The binder covers a patch of a thioredoxin family protein from Bacillaceae, made up of a cysteine-bearing loop, the helix that follows it, and two neighbouring loops, one running into the final helix. Nothing here is measured in a lab: the structures are predicted, and every outcome comes from a computed score for the interface.

The target sequence is: MSIHNIHTTSDLNEFVEKHHVALVYLSKENCSVCHALWPKVEEQLIHYPFISTAYVHLDDAEAVPSQYEVFTVPTILIFVKGREWYRASRFIRMEELQRQFEQLKKA

The starting design, a 76-residue helical minibinder, is: DNMSFRELWDMLRELFDENYDEFDDELVDQYYAIRDFVVNMDDDDDDDDFEEELYDFMRAFMKEMMRKLRKKRRKR

Predicted structure:
């Protein structure tokens, strides 16, 4: 599993279109919740190598929030074949996220 | 740090209640979402993972609240 670090809207748009199943983790450097949650998400993703993962540094990608309609961090978006399939923000439960990952095996 | 879940929640709630007018709408919305999770915790459905995850979220959220208050702090 490799994590793609995204710093621009253009790279994010390309990432979402390029990968069959794409998870997008939206974060800011000064976000304590984002930094506490990410290790838990990363640990789960080890079990789902078919999911291509992007970590988006919003401090560098100012157009992403408006283009993707993201109003808070952390936010997880999941795209399948370039179309948004799932989103969650704020308090994101690992059990619910795991259920989504299991459903994606059948997609 | 050895705070219990109840102690952390009590501290977070008190911090919010004393300073709610200093926070933007996004942070206020997050607080009430946490409150809904705490109020609706079902002991039968709340295994170690749920309570632990919410505890970690609340701890990080409290740090975020304190950081925002320090930025808005006026000298007195």
């Amino acid at each position: 599993m490799s994590i793609h670090n995204i710093h621009t809207t253009s790279d994010l748009n390309e990432f979402v279109e390029k990968h069959h199943v794409a998870l997008v983790y939206l974060s800011k450097e000064n976000c304590s919740v984002c930094h506490a949650l990410w290790p838990k998400v990363e640990e789960q993703l080890i079990h789902y190598p078919f999911i291509s993962t992007a970590y988006v540094h919003l401090d560098d990608a100012e157009a992403v929030p408006s283009q993707y309609e993201v109003f808070t961090v952390p936010t997880i978006l999941i795209f399948v074949k370039g179309r948004e399939w799932y989103r969650a923000s704020r308090f994101i439960r690992m059990e619910e996220l795991q259920r989504q990952f299991e459903q994606l095996k059948k997609a | 740090d050895n705070m219990s879940f109840r102690e952390l929640w009590d501290m977070l709630r008190e911090l919010f209640d004393e300073n709610y007018d200093e926070f933007d709408d996004e942070l206020v919305d997050q607080y009430y979402a946490i409150r809904d999770f705490v109020v609706n915790m079902d002991d039968d459905d709340d295994d170690d993972d749920f309570e632990e995850e919410l505890y970690d979220f609340m701890r990080a959220f409290m740090k975020e609240m304190m950081r925002k208050l320090r930025k808005k702090r006026r000298k007195r």

Mutations always belong to the binder. Each trial builds on the running best, initially this starting design, which the prediction cannot place confidently on the target.

What does E26Q+Q30T+E64D do in trial 1?

Result: It is far superior by the score and becomes the running best. In the binder's helix 2, Q26 hydrogen-bonds to target T72 and T30 rests against target R90. In helix 3, D64 lies against target C31 and S32, hydrogen-bonding to S32 and the backbone of S32 and V33. Aspartate suits the exposed backbone NH groups at the start of a helix, though the three mutations share the credit.

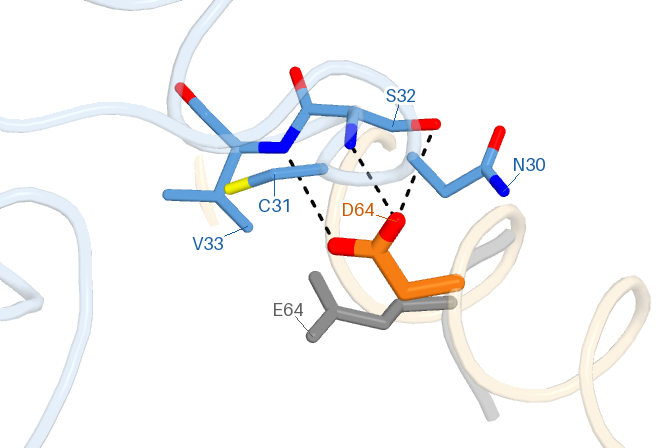
E64D beside target N30, C31, S32 and V33, with the old side chain gray, the new one orange and the target's residues blue. These views use one predicted model apiece and draw its polar contacts as dashes; some don't hold up in repeat predictions, and the text doesn't count them.

How does T30S+F37L+L54E fare in trial 2?

Result: It is predicted to be very harmful, and no reliable binding mode remains. T30 had touched target R90, while F37 and L54 lay against target F91. Putting a charge beside that aromatic ring is a plausible cause.

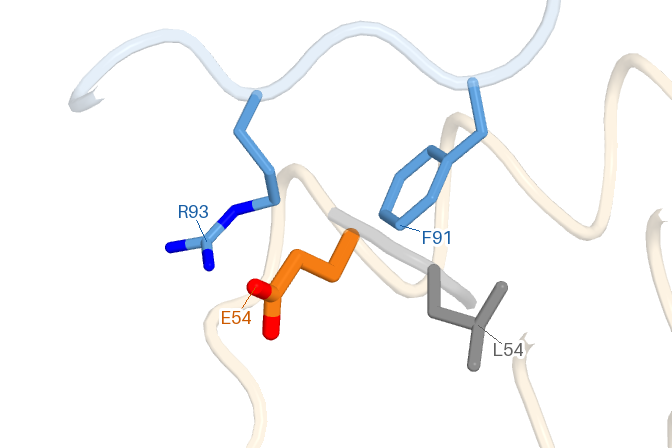
L54E, overlaid on the earlier pose, with target F91 and R93.

Trial 3 makes F61R+K63Q+K71R in helix 3. What follows?

Result: Predicted binding diminishes sharply, and the placement becomes uncertain. K63 had leaned on target S32, while F61 and K71 only grazed target V33 and N30. Such light contacts explain little, although F61 may also support the binder's fold.

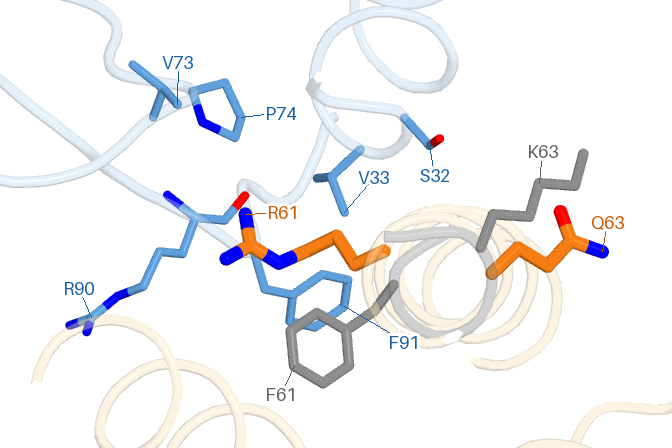
F61R+K63Q, overlaid on the earlier pose, near target S32, V33, R90 and F91.

What about D47I+E53S+F57R in trial 4?

Result: This variant is far inferior by the score and has no dependable pose. D47 and E53 had formed salt bridges with target R93, and F57 had nestled among target V33, R90 and F91. Arginine there would bring positive charge into a largely nonpolar spot beside another arginine.

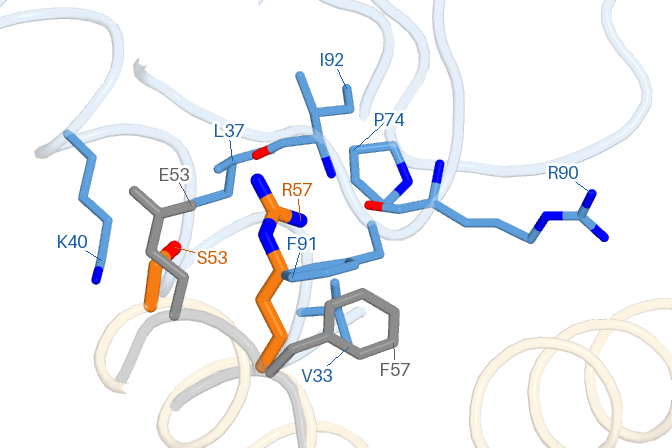
F57R+E53S, overlaid on the earlier pose, near target V33, K40, R90 and F91.

What happens with D64H alone in trial 5?

Result: The mutation is predicted to be severely harmful, leaving no confident docking. Histidine is bulkier and lacks the negative charge, so it probably cannot reproduce aspartate's hydrogen bonds to target S32 and V33.

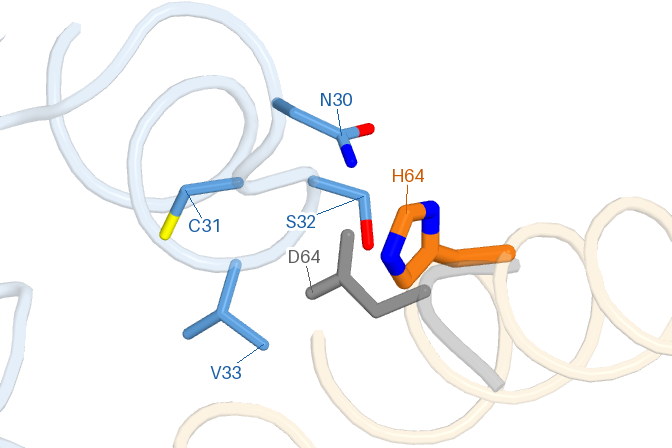
D64H beside target N30, C31, S32 and V33.

Where does D29E+D49E+F50M lead in trial 6?

Result: It is predicted to diminish binding greatly. E29 gains a salt bridge with target R90, but position 49 loses its faint touch on target R93, and binder E53 no longer packs against that arginine. M50 keeps R93 yet misses target F91, suggesting that methionine substitutes poorly for the ring.

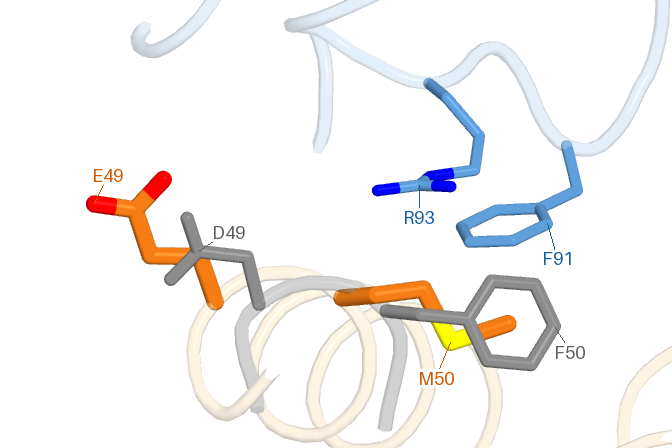
F50M+D49E with target F91 and R93.

How does E53M+L54T+K71E compare in trial 7?

Result: By the score it is far inferior, with no trustworthy placement. Methionine cannot keep E53's salt bridge to target R93, and threonine offers target F91 less nonpolar surface than L54 did. K71 had merely brushed target N30.

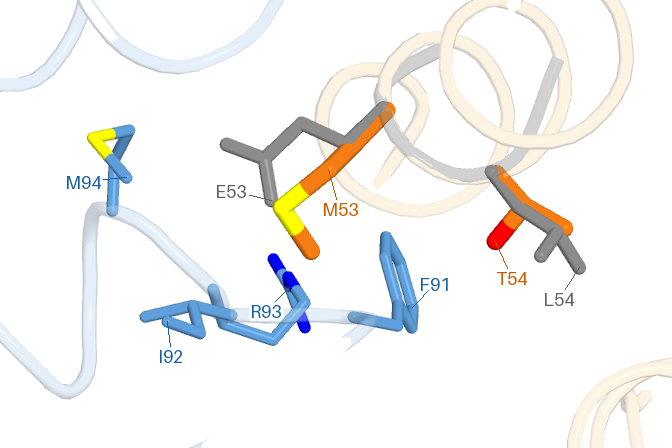
E53M+L54T, overlaid on the earlier pose, near target F91, R93 and M94.

What comes of Q26E+N40E+F50M in trial 8?

Result: A large drop in binding is predicted, and the pose is no longer assured. Q26 had hydrogen-bonded to target T72, F50 had covered target F91 and R93, and N40 had no stable contact. Losing either the amide or the ring could be responsible.

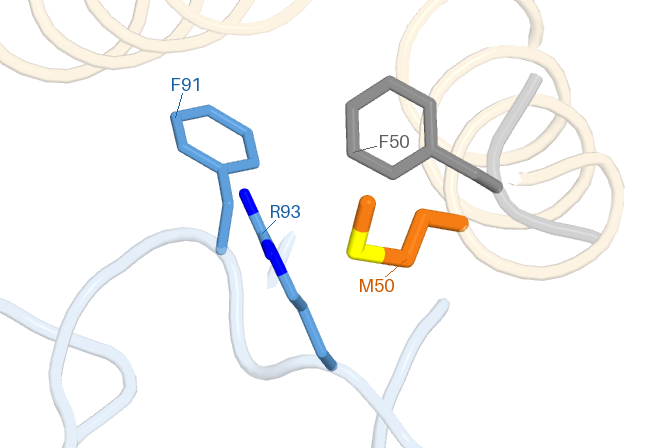
F50M with target F91 and R93.

Trial 9 shortens an acid in helix 3 with E53D. What is the effect?

Result: It is predicted to boost binding and is carried forward. The salt bridge switches from target R93 to target K40, while contact with target F91 remains. In helix 2, D29 now pairs with target R90, and A33 packs against it too. The shorter acid seems to let both helices settle more favorably.

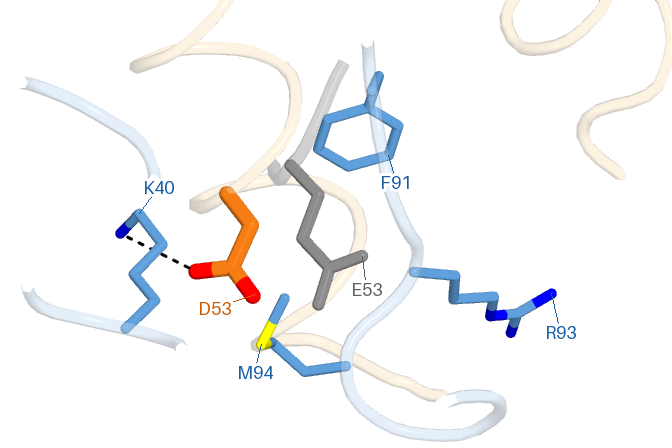
E53D with target K40, F91, R93 and M94.

What does F50Y+D56A+K71F bring in trial 10?

Result: The combination is predicted to be strongly harmful. Y50 retains target R93 but loses F91, and A56 gives up a salt bridge with target K40. Position 71 has no steady contact either way. Binder D53 gains a hydrogen bond to the backbone of target M94 but packs less against K40, and binder D29 lets go of target R90.

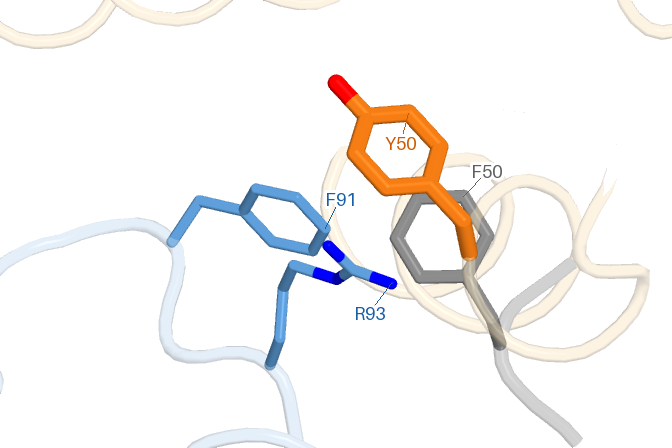
F50Y with target F91 and R93.

And F37L+F57L+K63D in trial 11?

Result: The score rates it far inferior, and no convincing pose survives. Both phenylalanines had touched target F91, with F57 also reaching target V33 and R90, whereas K63 only skimmed target S32. Leucine may be too small for the space F57 fills.

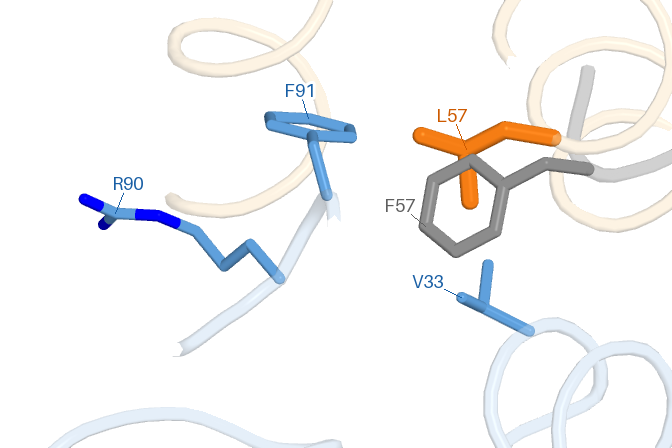
F57L with target V33, R90 and F91.

How does A33D+D56I+K68A turn out in trial 12?

Result: It is predicted to be helpful and becomes the running best. Binder D33 takes over the salt bridge to target R90 from D29, while binder T30 eases away from that arginine and Q26 gains a hydrogen bond to target T72. I56 only brushes target A36 and K40, so the salt bridge from position 56 appears dispensable here. Position 68 has no steady contact before or after. The new charge pair may drive the gain, but it is not tested alone.

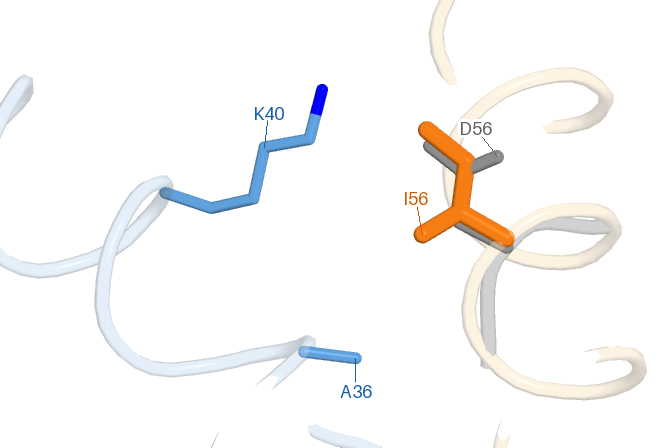
D56I with target A36 and K40.

What does the charge reversal K71E do in trial 13?

Result: It is predicted to be harmless but no improvement, and is not kept. Neither side chain, near the end of helix 3, holds a lasting target contact.

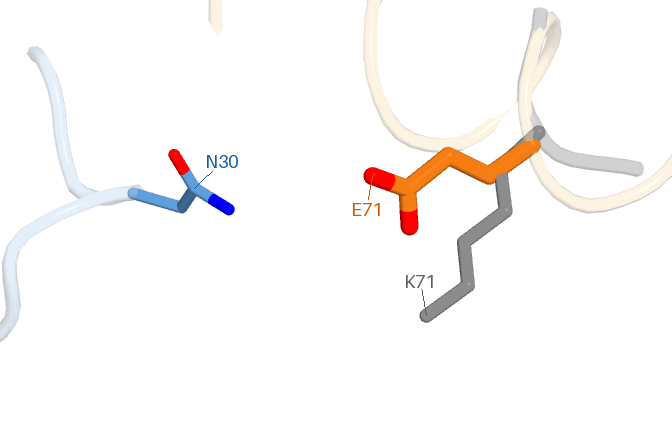
K71E with target N30.

What of D45P+K71E+R74A in trial 14?

Result: The score is essentially unchanged, and the running best stays. E71 just grazes target N30, while loop position 45 and helix position 74 remain clear of the target, which probably explains the tolerance.

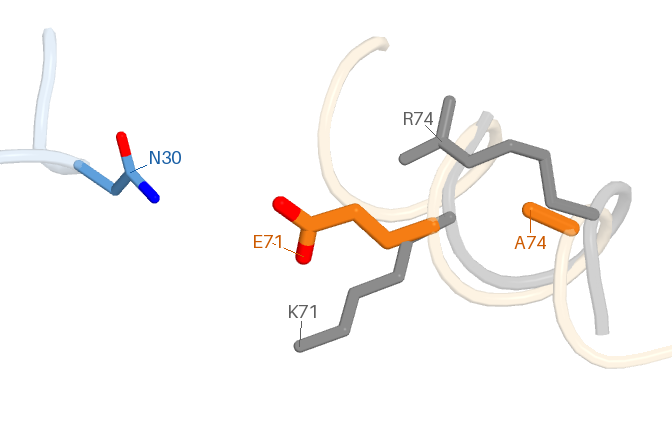
K71E+R74A with target N30.

Trial 15 places D49P at the start of helix 3. How does it do?

Result: It is inferior by the score. Neither residue steadily touches the target, so local contacts do not explain this. The distant Q26 loses a hydrogen bond to target T72, perhaps because proline shifts the helices.

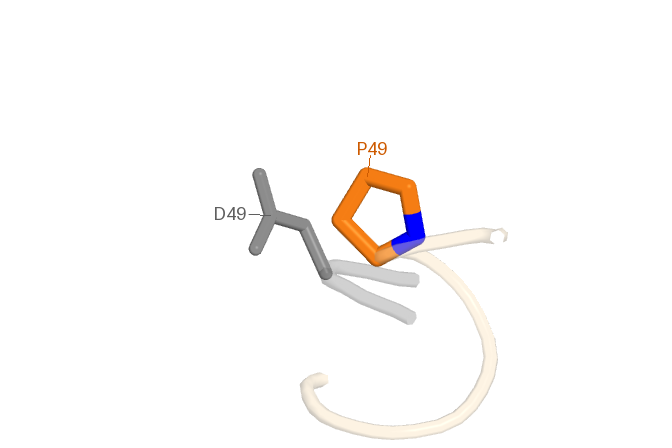
D49P, with no target residue close enough to be drawn.

What does F37L do by itself in trial 16?

Result: It is predicted to be harmless, though it is not adopted. Leucine in this helix 2 position loses target R93 but still packs against target F91. This points toward the other mutations as the trouble in trials 2 and 11, although those used earlier designs.

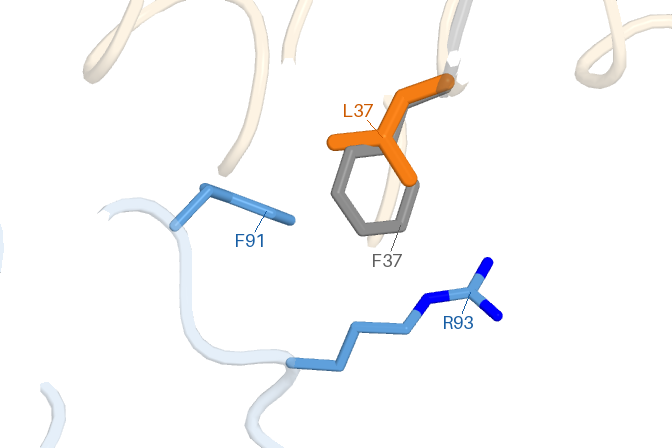
F37L with target F91 and R93.

How does F37Q+F50Y+A60S perform in trial 17?

Result: Binding is predicted to diminish steeply. Q37 loses target R93 and sets a polar group against target F91. Y50 and S60 keep their partners, S60's being target S32 and V33. Contacts shift elsewhere, including binder F61 leaving target V33. Added polarity in snug spots may be the cost, but the contacts single out no culprit.

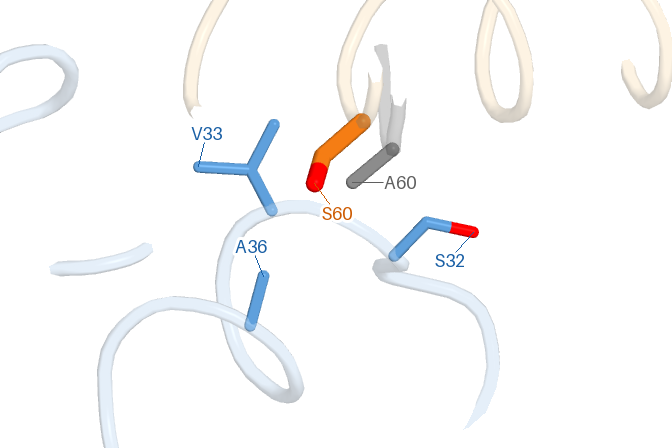
A60S with target S32, V33 and A36.

What follows from T30V+D33S+D64E in trial 18?

Result: It is predicted to be very harmful, and the binder cannot be placed with confidence. T30 had only a slight touch on target R90, but S33 cannot keep the salt bridge to it. Glutamate at 64, as in the starting design, may be too long for the hydrogen bonds around target S32.

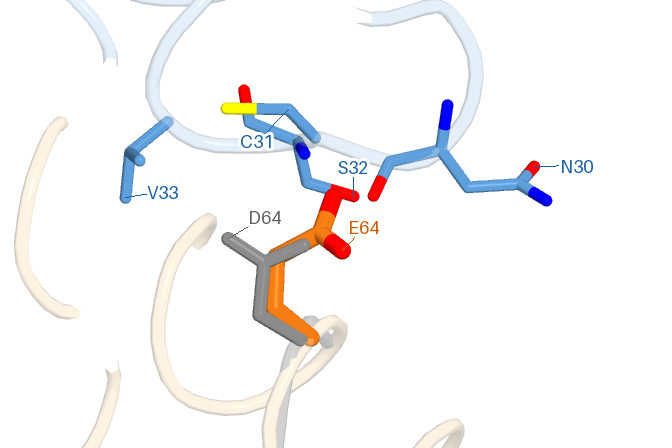
D64E, overlaid on the earlier pose, beside target N30, C31, S32 and V33.

What does D44Q+D53S+K63L yield in trial 19?

Result: It is far inferior by the score. S53 still touches target F91 but loses the salt bridge to target K40, the likeliest cause. L63 keeps contact with target S32, and Q44 newly brushes target R93. Binder D29, F37 and F61 each lose a contact, while T30 regains target R90.

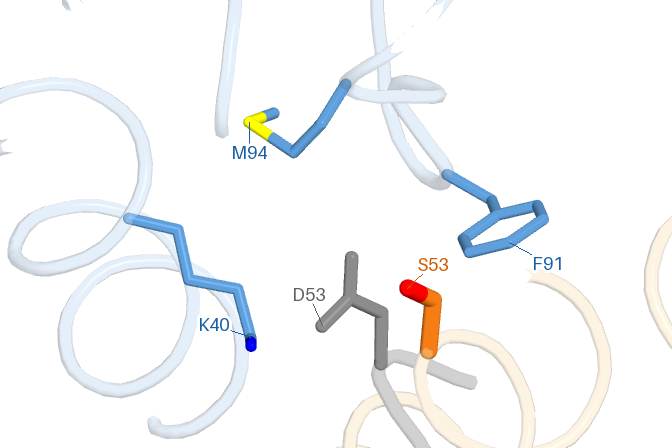
D53S with target K40, F91 and M94.

The best design overall comes from trial 12 and carries E26Q+Q30T+A33D+E53D+D56I+E64D+K68A. It is far superior to the start by the score, with a confidently predicted interface.

Its sequence is: DNMSFRELWDMLRELFDENYDEFDDQLVDTYYDIRDFVVNMDDDDDDDDFEEDLYIFMRAFMKDMMRALRKKRRKR

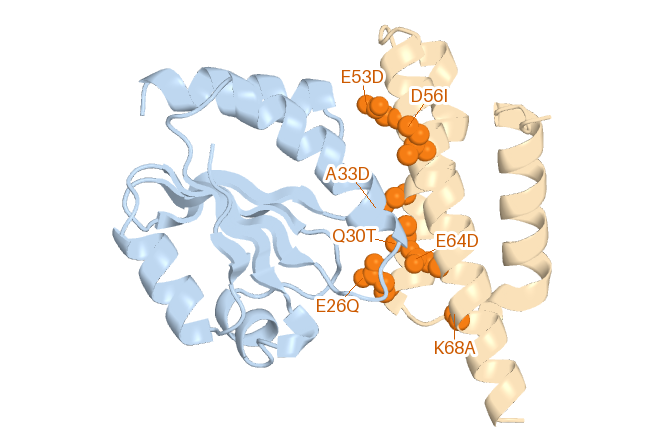
The final complex, with the target pale blue, the binder pale orange and side chains that differ from the start as orange spheres.

On this target, the predictions favor a nonpolar center ringed by well-placed acids. Binder F37, F50, L54 and F57 surround target F91, while F57, A60 and F61 cover target V33. Position 37 also accepts leucine, but the others are best left alone, bearing in mind that they were changed only in combinations.

Around that center, the predictions favor aspartate at 64 for the backbone of target S32 and V33, and aspartate at 53 for target K40, the two choices supported by single mutations. With less direct evidence, they favor aspartate at 33 for target R90 and glutamine at 26 for target T72 and V73. Positions 45, 71 and 74 appear to leave room for change. They disfavor charged or polar groups in the center, longer or uncharged replacements for the key aspartates, and proline at 49.